# A minibinder on the helical face of a MarR family regulator

The surface covered by this binder was mostly helical, with a stretch rich in arginine and lysine, a patch of serines, and scattered hydrophobic side chains. It belonged to a DNA-binding MarR family transcriptional regulator from Actinomycetota. Structures and outcomes alike were computed, not measured, with each mutation's effect inferred from a predicted complex.

Target sequence: MSNPMQPAAVVHADEVAALQDVSLRLTRKLRKRSQTELTMSQISALSTIQRHGPLRVGDLARREQISKSSVTRLVARLEETDYLERRVDPEDGRSFVVVITAHGHDLLAASRQRANEFLAHQVGRLSEDDRHAIFAALPSLERLVTLS

Starting binder: GDSRFTVRVILTDGTELTLELDVSELDADEIRQAFDEFLDILIQSNPTSLVPQFIFDFEGDDDDDEFDIFLRLADEMVNEYDNFADDFFDSVDQ

Backbone model:
Amino acid sequence: MSNPMQPAAVVHADEVAALQDVSLRLTRKLRKRSQTELTMSQISALSTIQRHGPLRVGDLARREQISKSSVTRLVARLEETDYLERRVDPEDGRSFVVVITAHGHDLLAASRQRANEFLAHQVGRLSEDDRHAIFAALPSLERLVTLS
Amino acid sequence: GDSRFTVRVILTDGTELTLELDVSELDADEIRQAFDEFLDILIQSNPTSLVPQFIFDFEGDDDDDEFDIFLRLADEMVNEYDNFADDFFDSVDQ
């Protein structure tokens, strides 16, 4: 109905697989360069709090798909290092929420900056034609990742 | 005590691999061996293109020392997998 006069788009399976493979390999390389003194579980929890704002321990456990016991211990470690703090929940005075601190934001920003510096270095080693092609593709990649 | 550490690995095709350890019965060397064996299974299951999502969990009344050891060993497992994957994909020789 919507496209009776328009030819079907040709999507080549090999190109889709290559796009997936390259994207996953790039993600892994950036993760390796994003590492901090915190464990992967601690970084995941801290990032989730950064994205979703103040969270109860139960909400954090649900988002991380781990037990409340694990979250409680992760939170304790992150409090010890001042990357997050507890506050009394303003909606319920008997509950607490965990909130990322300025130090937590700085840790995550430094982590992202290290990955960015690695990527900038790798891009600088490419030919001018390759850099141009990659950056020219960015608007299309942005549209791709924002599709519902 | 009933203390259990769980590693869940979710591959991009939706396959899930799980390791459960009763850490009340294991020392650090035994936990390391179990992680190494699980890593071997993971590599054989997904050697080339899939980037696993790692989820590390525990339940029970572990003391802080065992939890810390578990988290450090879990990070080492992820680093070993990432190094294997980098070597596999980034090999420049025939």

The 94-residue binder met the target mainly through its third strand and second helix. Each variant was built on the best design so far and compared with it, and mutations were carried forward only where stated.

## The strand and the helix beside it

D57E + L71I + A85V was predicted to reduce target engagement relative to the starting design. The binder's Asp57 had hydrogen-bonded to target Ser67 and Ser70, Ala85 had rested on target Arg28, and Leu71 had made only glancing contact. The variant had no reliable pose. Glutamate may have been too long for the serines, but the two new branched side chains could also have contributed.

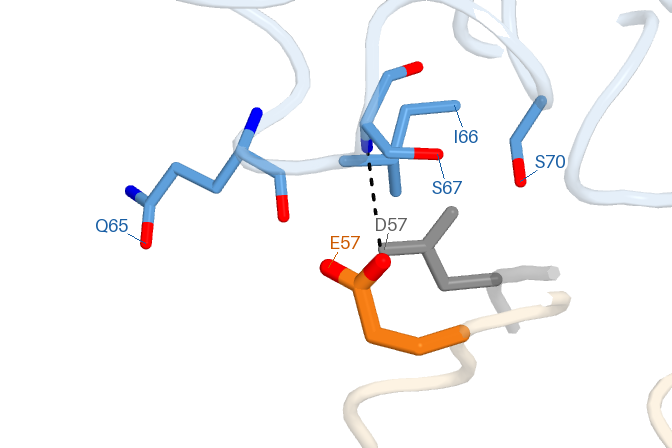
D57E near target Ile66, Ser67 and Ser70, with the old side chain in gray, the new one in orange and target residues in blue. Throughout, dashed lines are the polar contacts of just the one model drawn; the text goes by what most predictions agree on, which may be fewer bonds.

The computed verdict on F58L + F67L + N83D was that it destabilized binding. Both binder phenylalanines had packed on target Arg73, with Phe67 also reaching Leu74, while Asn83 had hydrogen-bonded to target Lys32. No dependable pose emerged. Leucine lacks the flat face that a ring offers arginine, which may have mattered.

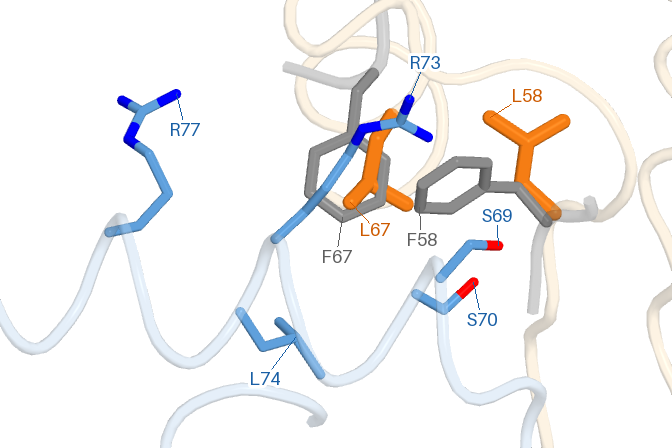
F58L and F67L near target Ser70, Arg73 and Leu74.

Under F67D + D68Y + D86Y, interaction with the target was predicted to be strongly disfavoured. The binder gave up the Phe67 ring and the acids that had paired with target Arg77 (Asp68) and Arg28 and Lys32 (Asp86). The complex could not be placed with confidence, plausibly because packing and charge pairing went together.

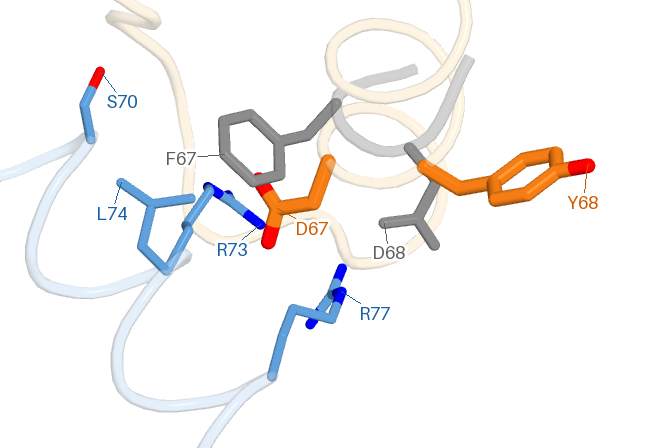
F67D and D68Y, laid onto the earlier design's pose, near target Arg73, Leu74 and Arg77.

F67Y alone lowered predicted engagement. Adding just a hydroxyl to the ring against target Arg73 and Leu74 left no trustworthy pose. Together with the leucine and aspartate variants, this suggested a site suited to both the shape and the nonpolar character of phenylalanine.

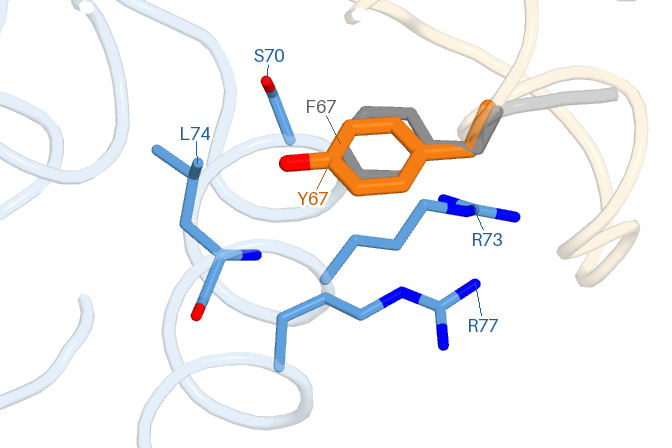
F67Y beside target Arg73, Leu74 and Arg77.

## The loops flanking the strand

D62G was modelled as stabilizing for binding, and it was carried forward. The binder's Asp62 had hydrogen-bonded to target Arg73 through its backbone, and glycine kept that bond, while binder Phe54 lost its packing on target Met40. These contacts did not explain the gain, though glycine may have let the loop bend more comfortably.

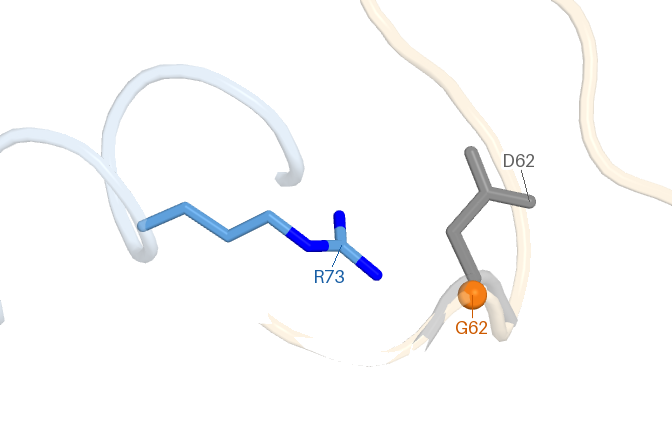
D62G next to target Arg73.

With L50Q + P52Y + E59Q, the interaction was predicted to be favoured, and all three mutations were kept. The binder's Leu50 had only grazed target Leu24, whereas Gln50 packed on it and hydrogen-bonded to Asp21 and Arg28. An amide can both donate and accept hydrogen bonds, which suits such mixed neighbours. Binder Tyr52 brushed Leu24, and Gln59 lay on target Ser67 as glutamate had. Elsewhere, binder Gly60 gained a backbone bond to target Ser69, and Asp86 a salt bridge to target Lys29. Gln50 offered the clearest explanation, but it was not tested alone.

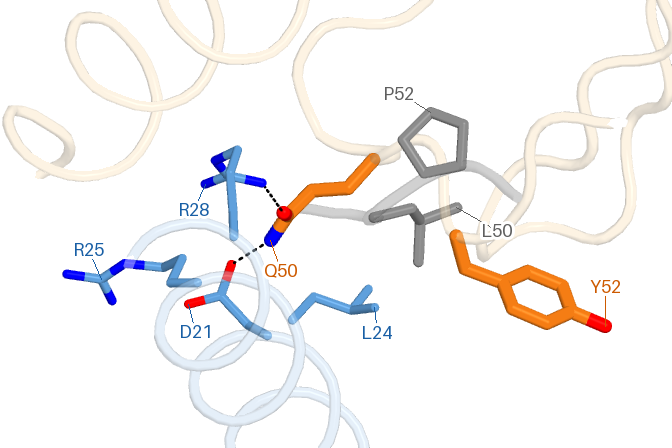
L50Q and P52Y near target Asp21, Leu24 and Arg28.

## The serine patch and the basic helix

D57W + D82E + D90Q sharply reduced predicted engagement and gave no reliable pose. A bulky ring replaced the binder's small serine partner at position 57. Binder Asp82, which had paired with target Arg31, was lengthened, and Asp90 lost the charge that had engaged target Arg25 and Lys29. Any of these could have been costly.

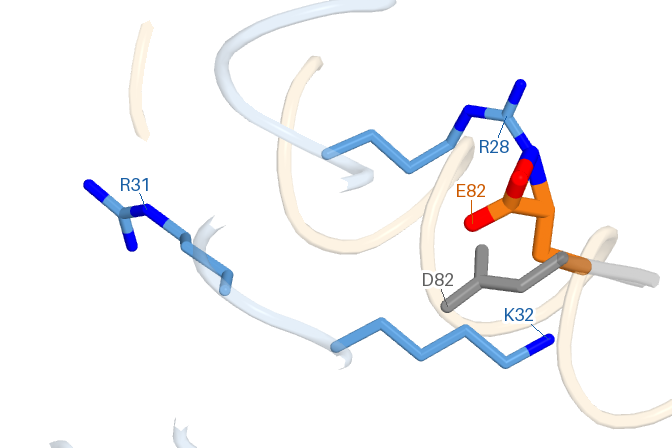
D82E among target Arg28, Arg31 and Lys32.

F56W + N79I + F89W was computed to be strongly destabilizing for binding. The binder's Trp56 stayed as marginal to the interface as Phe56 had been, and Trp89 packed on target Arg25. Ile79 lay against target Gln35 but could not make asparagine's hydrogen bond. The bond from binder Gly60 to target Ser69 also disappeared, so added hydrophobic bulk apparently failed to repay the lost polar contacts.

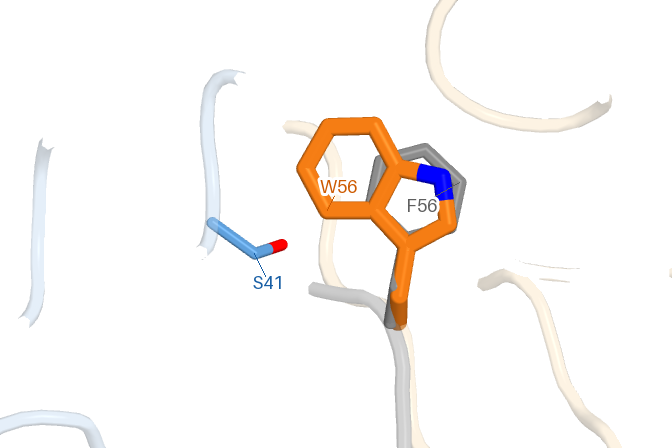
F56W near target Ser41.

Under D93N, the predicted interaction was essentially unaffected. The binder's Asp93 had lacked a steady partner, and asparagine found a hydrogen bond to target Asp21. A bond so near the chain's end may have added little because water competes for it.

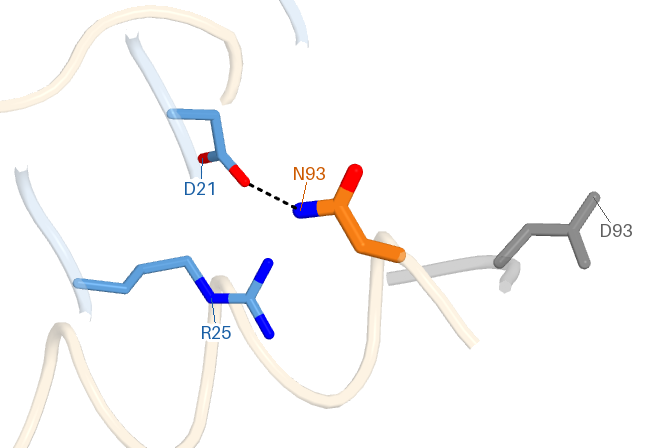
D93N near target Asp21 and Arg25, with the old binder laid onto the new pose.

D57N reduced modelled engagement relative to the best design so far. Asparagine kept the packing on target Ile66 and the hydrogen bonds to Ser67 and Ser70, so the contacts alone did not explain the drop. A charged carboxylate may accept those bonds more strongly than an amide. Since the glutamate and tryptophan variants had also fared worse, both charge and short reach seemed useful.

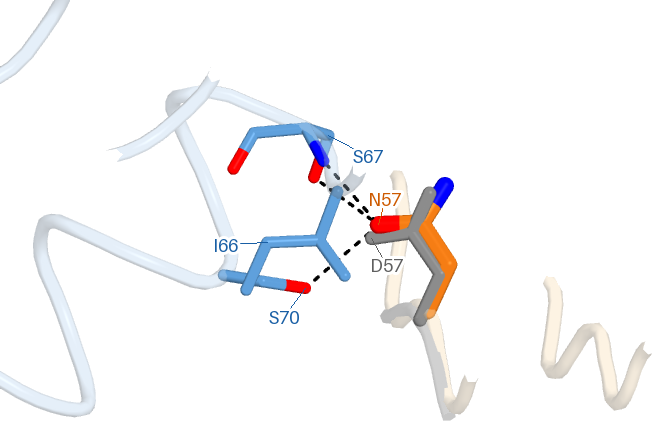
D57N against target Ile66, Ser67 and Ser70.

The prediction for Y52S + Q53L + N83V was a large destabilization of binding. The binder's Tyr52 and Gln53 had only skimmed target Leu24 and Gln65, while valine could not replace the hydrogen bond from Asn83 to target Lys32. With no credible pose, the cause remained uncertain.

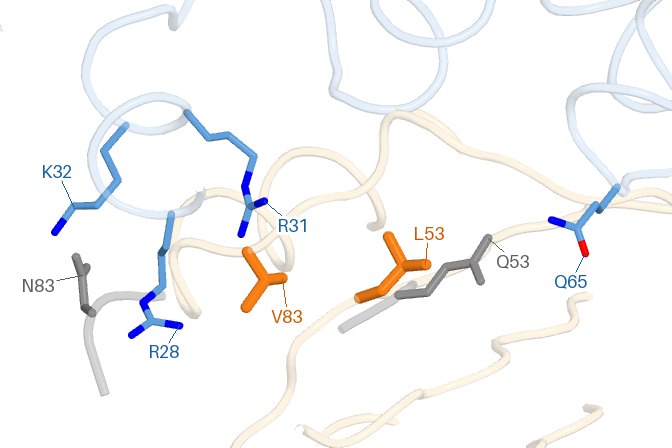
N83V and Q53L, laid onto the earlier design's pose, with target Arg31, Lys32 and Gln65.

With N83D, the interaction was expected to stay about the same, although the hydrogen bond to target Lys32 became a salt bridge. Either polar side chain seemed adequate. This hinted that the earlier loss with F58L + F67L + N83D owed more to the phenylalanine replacements.

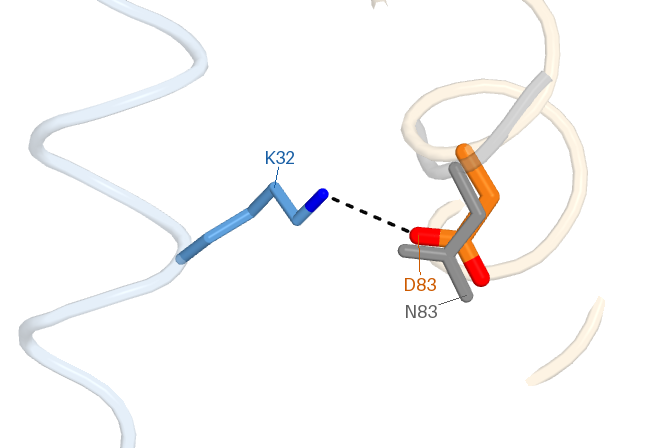
N83D facing target Lys32.

## Both ends of the interface

Q53Y + I55D + D86R cut predicted engagement steeply, leaving no dependable pose. The binder's Ile55 had packed on target Gln65, which Gln53 had just touched, and Asp86 had paired with target Arg28, Lys29 and Lys32. Arginine among those positive charges would probably be repelled, as might an aspartate near target Glu64.

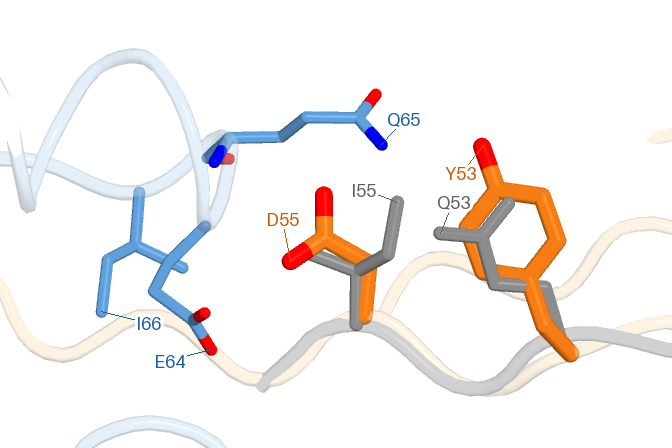
I55D and Q53Y, laid onto the earlier design's pose, near target Glu64, Gln65 and Ile66.

G60E + L71A + F89M was modelled as heavily destabilizing for binding. The binder's Glu60 kept glycine's backbone bond to target Arg73 but lost the one to Ser69. Ala71 packed on target Thr39 where leucine had reached Leu74, and Met89 lay on target Arg25. Binder Asp86 and Asp90 both lost their salt bridges to target Lys29, suggesting a loosening at both ends of the site.

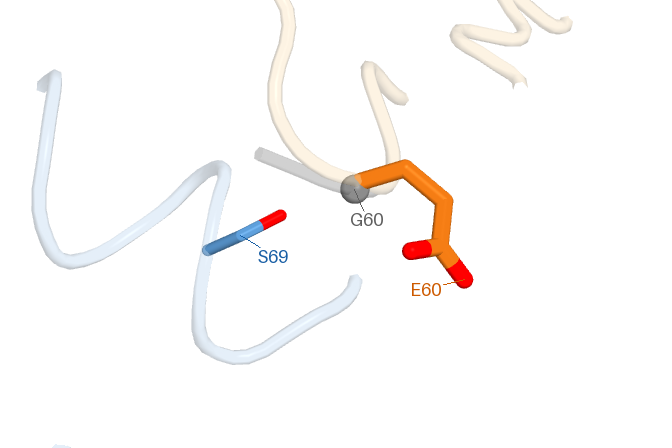
G60E beside target Ser69.

Under F56V + F67L + D90L, the predicted interaction was strongly disfavoured, and the pose was unreliable. The binder again lost the Phe67 ring, which had by then also reached target Arg77, along with the salt bridges from Asp90 to target Arg25 and Lys29. Phe56 had hardly met the target, though shrinking it might have disturbed the binder's own core.

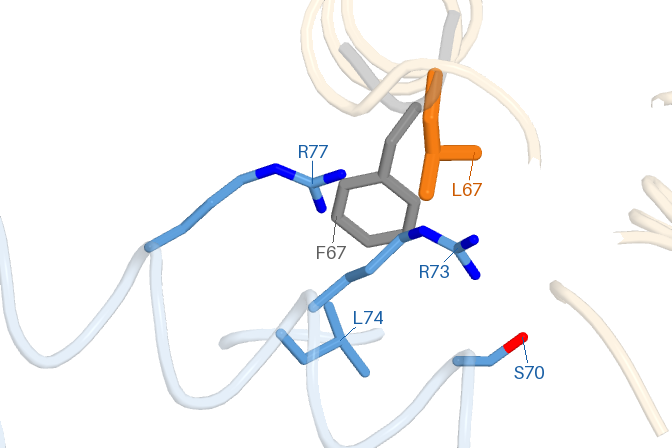
F67L near target Arg73, Leu74 and Arg77.

Q50W + D75Q + D90Q greatly reduced computed engagement. The binder's Trp50 only brushed target Arg28, losing glutamine's hydrogen bonds and its packing on Leu24. Gln75 kept the bond to the target Met40 backbone but no longer packed on Thr39, and Gln90 had no steady partner. Binder Asp86 also parted from Arg28, so the polar network along the basic helix was much thinner.

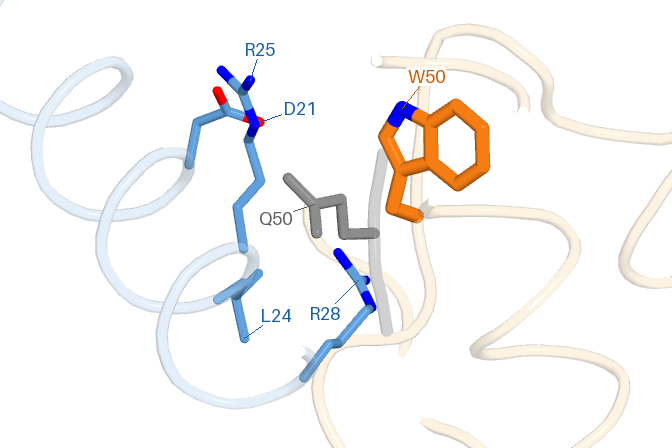
Q50W near target Asp21, Leu24 and Arg28.

D36F + D61E + F89Y was predicted to stabilize binding, and it became the best design so far. The binder's Tyr89 packed on target Arg25, which Phe89 had only grazed in the preceding design. Position 36 remained without a steady contact, and position 61 still just skimmed target Arg73. Among other shifts, binder Asp68 gained a hydrogen bond to target Gln42, while Gly60 lost its bond to Ser69. Tyrosine suits an exposed arginine, but tryptophan and methionine had packed there too in variants that fared much worse, so no single mutation could be credited.

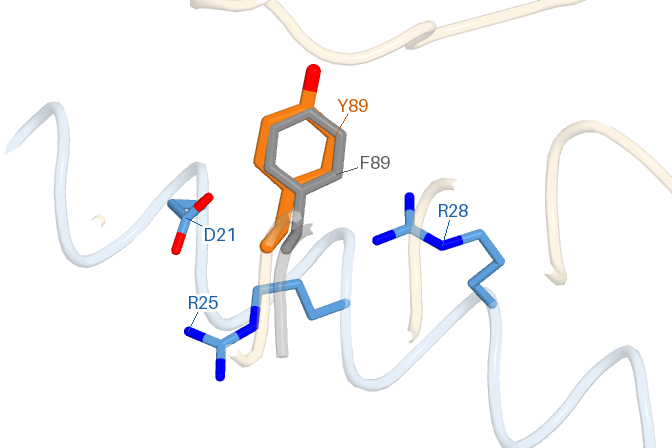
F89Y near target Asp21, Arg25 and Arg28.

With Q53K, the predicted interaction was largely unchanged. Lysine turned a faint contact with target Gln65 into a hydrogen bond, which, like the one made by Asn93, brought no clear benefit.

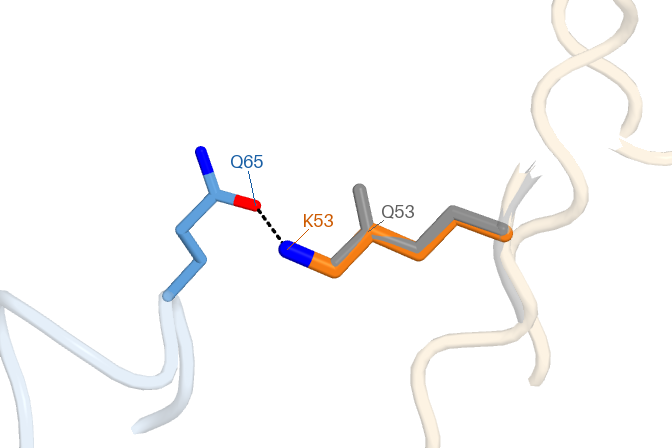
Q53K beside target Gln65.

## What this target wants

The best design overall carried D36F + L50Q + P52Y + E59Q + D61E + D62G + F89Y. Its predicted interface was confident and ranked far above that of the starting design.

Final binder: GDSRFTVRVILTDGTELTLELDVSELDADEIRQAFFEFLDILIQSNPTSQVYQFIFDFQGEGDDDEFDIFLRLADEMVNEYDNFADDFYDSVDQ

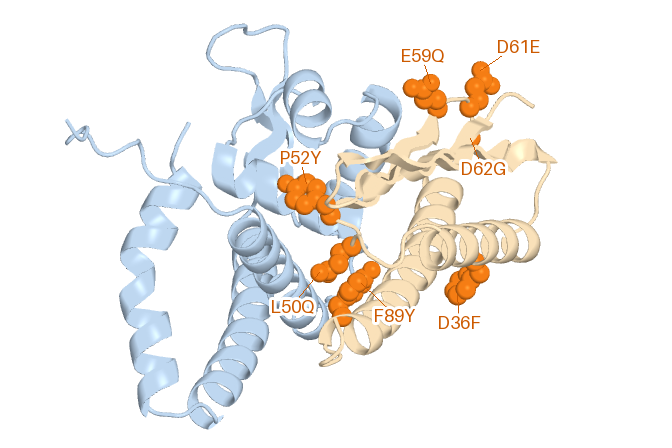
The final complex, with the target in pale blue, the binder in pale orange and side chains that differ from the start as orange spheres.

The predictions favoured a short acid at binder position 57 against target Ser67 and Ser70, phenylalanine at 67 against target Arg73 and Leu74, and glycine at 62 in the nearby loop. Single mutations supported each of these choices.

Evidence from combined mutations favoured keeping Phe58 and Gly60 near target Arg73, glutamine at 50 between target Asp21 and Arg28, and tyrosine at 89 on target Arg25. It also favoured aspartates at 68, 82, 86 and 90 facing the target's arginines and lysines. Position 83 accepted asparagine or aspartate, and extra hydrogen bonds from 53 or 93 made little difference.

The predictions argued against replacing Asp57 or Phe67, even conservatively, against neutralizing or reversing the acids along the second helix, and against trading hydrogen-bonding side chains for hydrophobic bulk.